The target was a phage protein from an unclassified Caudoviricetes, possibly a single domain of it.

Target sequence: MSARSKRIAQANREWAASLDELDRELFVAYNAPRLAQLHRAARRGDGDALHQARRLQSRLDACRKVSKQGLRNKY

Starting nanobody, numbered sequentially along the chain: QVQLQESGGGLVQAGGSLRLSCAASGRLYILEKAGWYRQAPGKERELVATISFEGDTDYADSVRGRFTIARDNAKNTVYLQMNSLNPEDTAVYYCNANVTGFFSPGIYNYWGQGTQVTVSS

All structures and binding outcomes here were computational predictions, and none was measured.

## Design 1: D56W and F102Q

With D56W in CDR2 and F102Q in CDR3, the nanobody was predicted to bind far worse than the start, the initial running best. D56 had formed a salt bridge with target R7, while F102 had rested against target W15, L19 and F27. No reliable binding orientation emerged, and either loss could have been responsible.

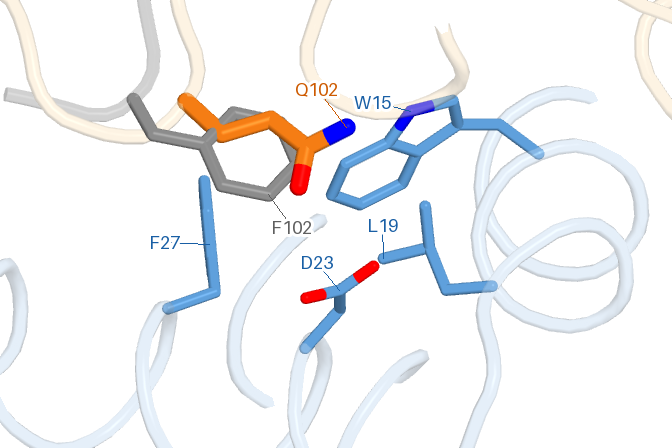
F102Q near target W15, L19, D23 and F27, with the old side chain gray, the new one orange and target residues blue. Here and below, any dashes link polar atoms that lie close in one sampled model; the text goes by what most predictions agree on, which may be fewer bonds.

## Design 2: F102W

F102W left predicted binding about level and was not kept. Tryptophan preserved the contacts with target W15, L19 and F27 and the backbone hydrogen bond to target N31, and also reached target D23. This hydrophobic patch apparently accepted either aromatic ring.

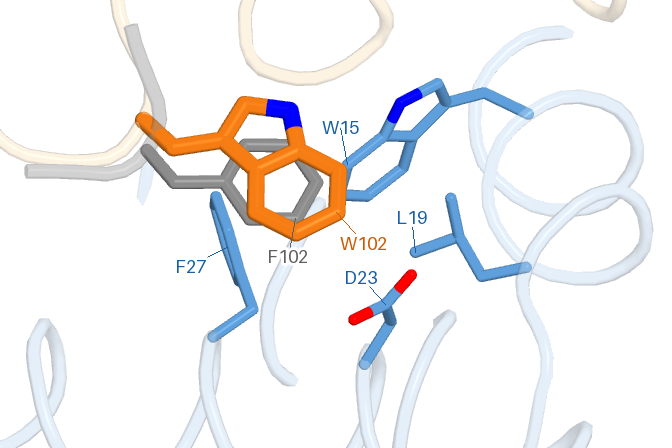
F102W near target W15, L19, D23 and F27.

## Design 3: F53Y

In CDR2, F53Y made no real difference in silico, so F53 stayed. Tyrosine still lay against target A11 and N12, adding a hydrogen bond to N12 and contact with target R59. The shared ring probably did the useful work.

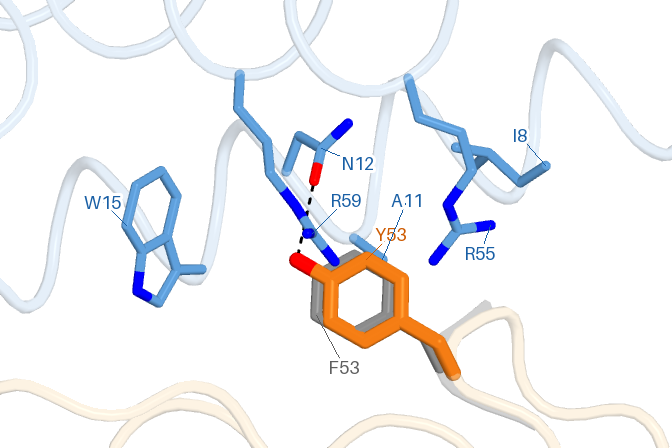
F53Y near target A11, N12, W15 and R59.

## Design 4: Y29T

The CDR1 substitution Y29T performed much like the running best in silico and was dropped. Tyrosine had only grazed target W15, so little was lost when threonine made no lasting contact.

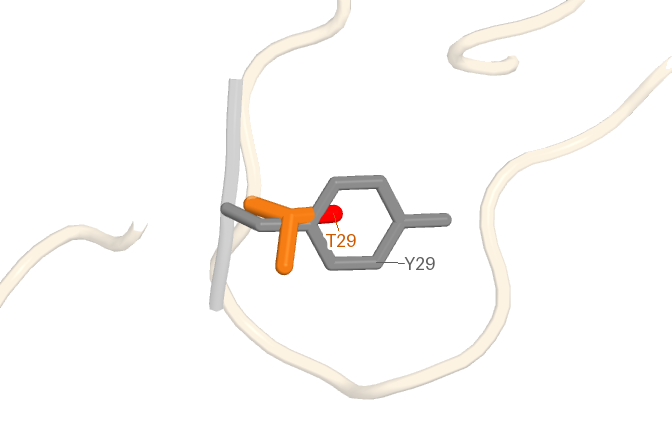
Y29T, with no target residue close enough to draw.

## Design 5: R27H

Predicted binding held steady with R27H in CDR1, which was not adopted. The salt bridge to target D23 became a hydrogen bond, suggesting that a polar partner sufficed without a full positive charge.

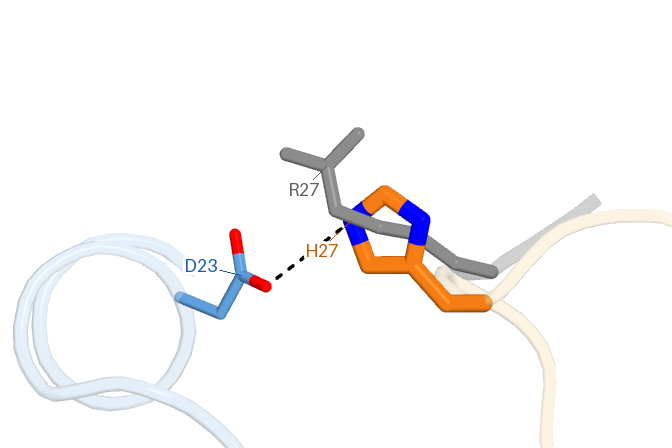
R27H beside target D23.

## Design 6: F102N

F102N was expected to be a weaker binder and was discarded. Asparagine retained contact with target F27 and the backbone hydrogen bond to target N31, but lost target W15 and L19. Although binder N73 picked up W15, a small polar side chain probably could not cover the patch as phenylalanine or tryptophan had.

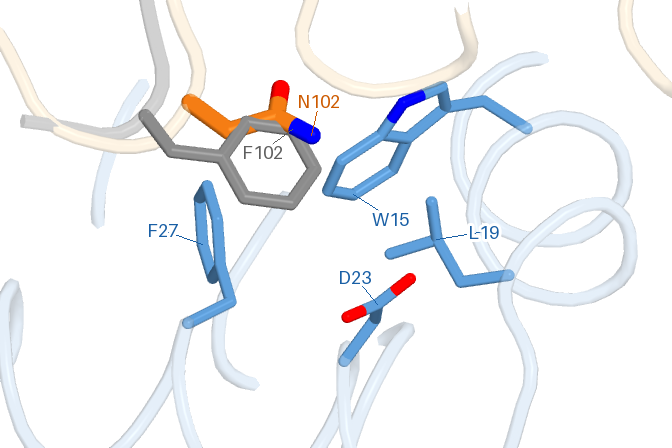
F102N near target W15, L19, D23 and F27.

## Design 7: E54Q and F103P

The modelled interface deteriorated sharply with E54Q in CDR2 and F103P in CDR3, and neither was kept. Glutamine stayed against target R7 and I8 but lost the salt bridge to target R4. Proline gave up F103's contacts with target L26 and Y30, while binder F102 shifted from target W15, L19 and F27 to Y30. Proline may have distorted the loop, though the lost charge could also have mattered.

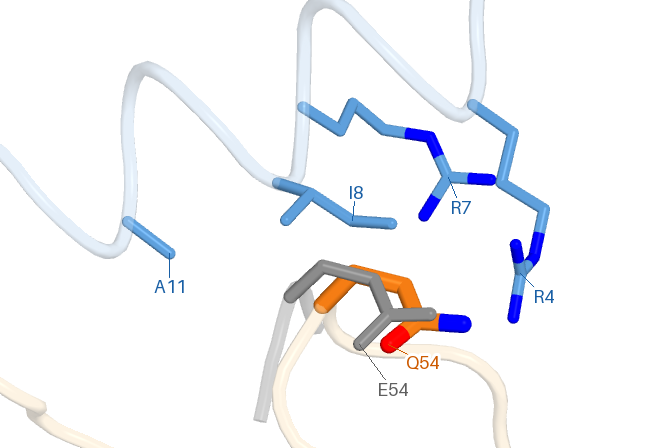
E54Q near target R4, R7, I8 and A11.

## Design 8: F103D

F103D was predicted to bind about as well as the running best, which stood. Aspartate touched target Y30 but not L26, and binder F102 kept its patch. The ring at 103 therefore seemed dispensable, making its loss alone an unlikely explanation for design 7.

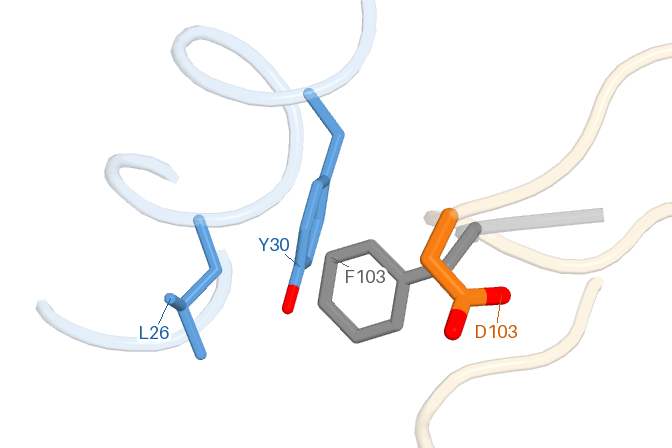
F103D near target L26 and Y30.

## Design 9: P105L

The modelled interface was neither better nor worse with P105L in CDR3, so proline remained. A faint contact with target R34 gave way to one with target L38, apparently too peripheral to matter.

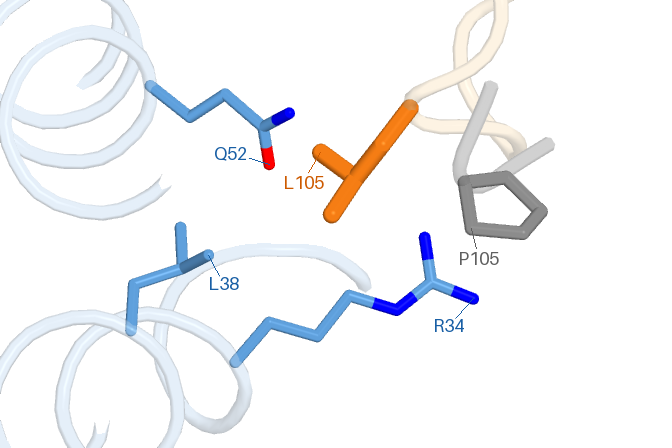
P105L near target R34, L38 and Q52.

## Design 10: I107E

I107E in CDR3 outperformed the start in silico and became the running best. Isoleucine had made no consistent target contact, whereas glutamate formed a salt bridge with target R55. Binder E32 already paired with target R55 and R59, and this basic patch plausibly had room for another acid.

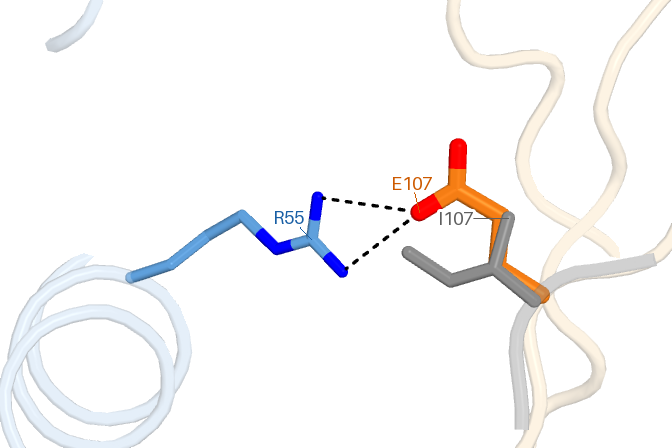
I107E beside target R55.

## Design 11: Y29F

Adding Y29F gave a design predicted to bind more tightly, and it took over as the running best. Residue 29, previously without a stable contact, now hydrogen-bonded to target W15 through backbone. Binder F53 and N73 also gained contact with W15, and binder D56 paired with target R4, although binder F103 lost target L26. Since the new bond did not involve the ring, the benefit may have come from how CDR1 settled.

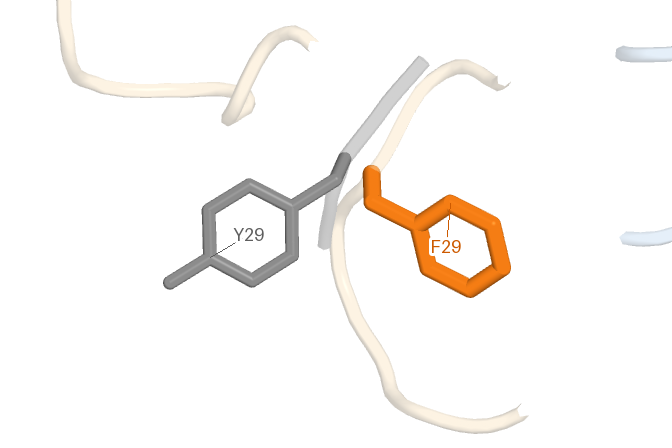
Y29F, with no target residue close enough to draw.

## Design 12: L28P

L28P in CDR1 underperformed by a wide margin in silico and was rejected. Leucine had lain against target D23, which proline only brushed. Binder R27 lost its salt bridge to D23, binder F53 lost target W15, and framework N73 lost its hydrogen bond to the backbone of target A11. Such scattered losses suggested that proline's rigid backbone had displaced the loop.

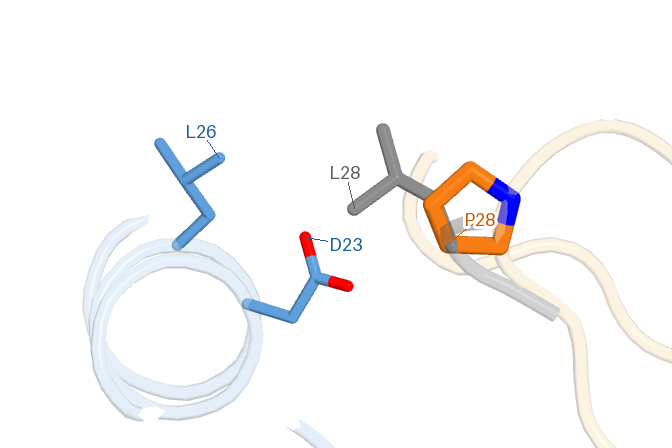
L28P near target D23 and L26.

## Design 13: N109D

N109D in CDR3 had no appreciable effect on predicted binding and was left out. Neither side chain engaged the target, so the extra acid had no partner.

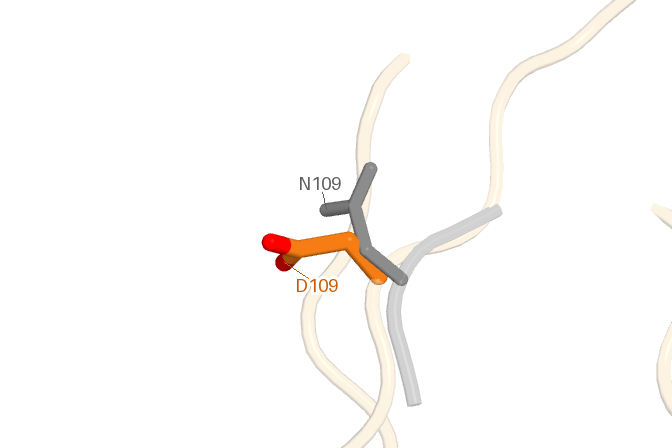
N109D, with no target residue close enough to draw.

## Design 14: F53L and E54D

Together, F53L and E54D in CDR2 were expected to give a much weaker binder, and the running best stood. Leucine kept target A11 but lost N12 and W15. Aspartate paired with target R4 and R7, while binder D56 lost its salt bridges to both. Either the missing ring or the rearranged charges could have been at fault.

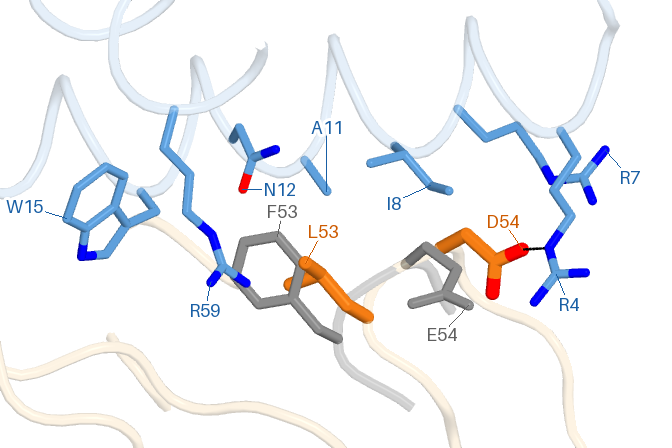
F53L and E54D near target R4, R7, A11, N12 and W15.

## Design 15: L28F and G106N

The modelled interface improved with L28F in CDR1 and G106N in CDR3, and both entered the running best. Phenylalanine kept leucine's contact with target D23 and extended to the hydrophobic target L26. Residue 106 had no persistent contact before or after. The added packing was a plausible cause, but an effect of asparagine on CDR3 shape could not be excluded.

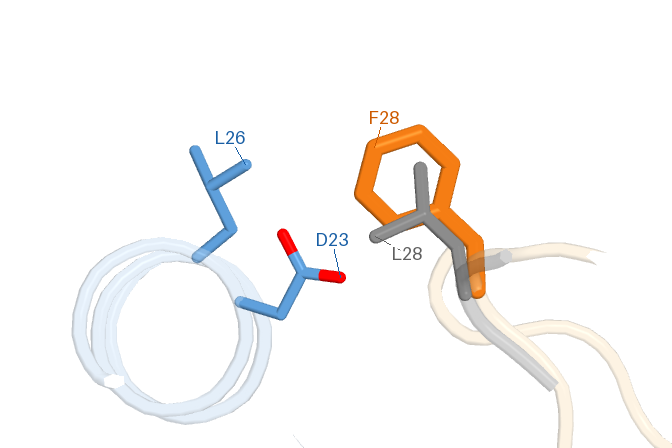
L28F near target D23 and L26.

## Design 16: E54D

On its own, E54D was predicted to bind about equally well and was not retained. Aspartate kept the salt bridge to target R4 and traded a backbone hydrogen bond to target R7 for another salt bridge. Either acid seemed suitable, which pointed toward F53L as the problem in design 14, although the background had since changed.

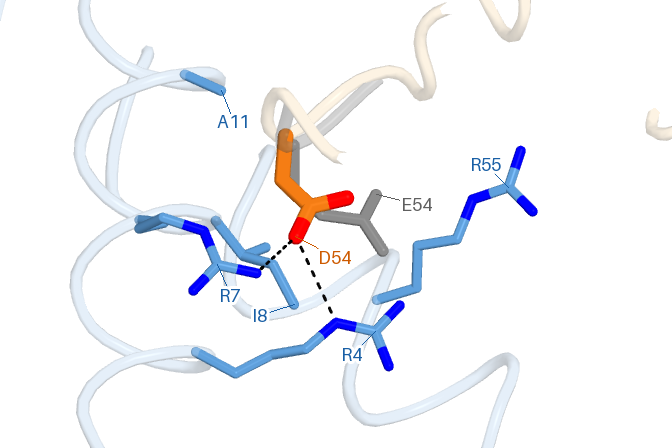
E54D near target R4, R7, I8 and A11.

## Design 17: I30T

With I30T in CDR1, the nanobody was predicted to bind more weakly, so isoleucine stayed. It had touched target W15, F27 and R59, whereas threonine reached only W15. Binder F29 also lost its hydrogen bond to W15, and binder E54 its salt bridge to target R4. Threonine was probably too small and polar for this site.

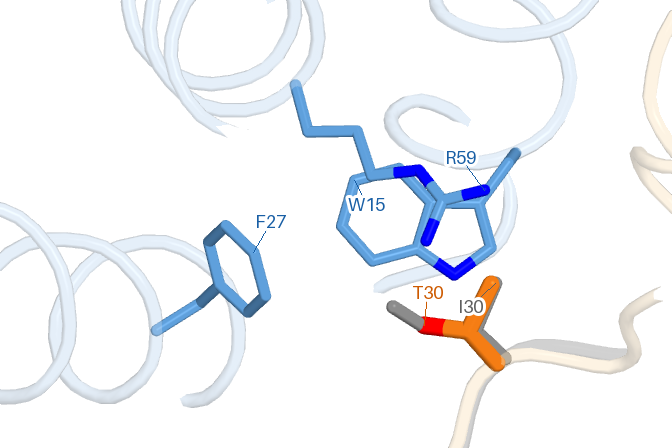
I30T near target W15, F27 and R59.

## Design 18: I30E

I30E fell far below the running best in silico and was discarded. Glutamate kept target W15 and formed a salt bridge with target R59 but, like threonine, lost target F27. Binder F53 left W15, and framework N73 and N76 lost hydrogen bonds to target A11 and S18. The ion pair likely could not repay the cost of placing a charge against an aromatic surface.

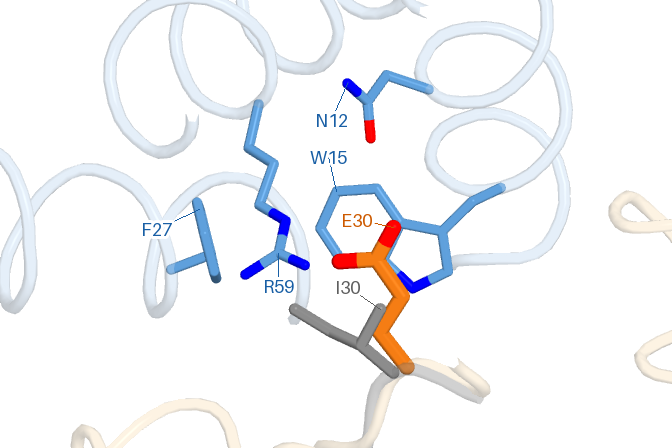
I30E near target N12, W15, F27 and R59.

## The overall best

Design 15, carrying L28F, Y29F, G106N and I107E, was the overall best. It had a confidently modelled interface and was predicted to bind far better than the start.

Final sequence: QVQLQESGGGLVQAGGSLRLSCAASGRFFILEKAGWYRQAPGKERELVATISFEGDTDYADSVRGRFTIARDNAKNTVYLQMNSLNPEDTAVYYCNANVTGFFSPNEYNYWGQGTQVTVSS

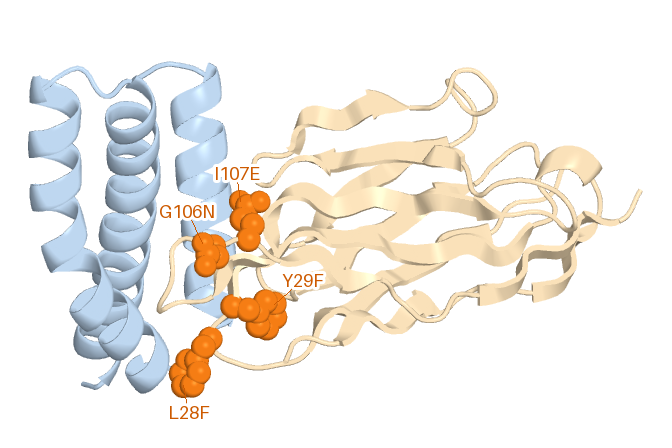
The final complex, with the target pale blue, the binder pale orange and side chains that differ from the start as orange spheres.

## What the target wanted

The predictions favored hydrophobic cover around target W15, L19 and F27, supplied by isoleucine at binder position 30 and a large aromatic at 102. An aromatic at 53 suited target A11 and N12. Phenylalanine was favored at 29, perhaps indirectly, and at 28, though only tested alongside G106N.

Around that core, the models favored acids facing the target's arginines: binder E54 and D56 at R4 and R7, and binder E32, never varied, at R55 and R59. Glutamate at 107 also helped, although its salt bridge to target R55 was not among the final model's main contacts. Binder position 27 accepted arginine or histidine opposite target D23, while 103, 105 and 109 tolerated change without gain.

The predictions argued against small polar or acidic side chains in the hydrophobic core, even when a salt bridge formed, and against proline at binder position 28 and possibly 103.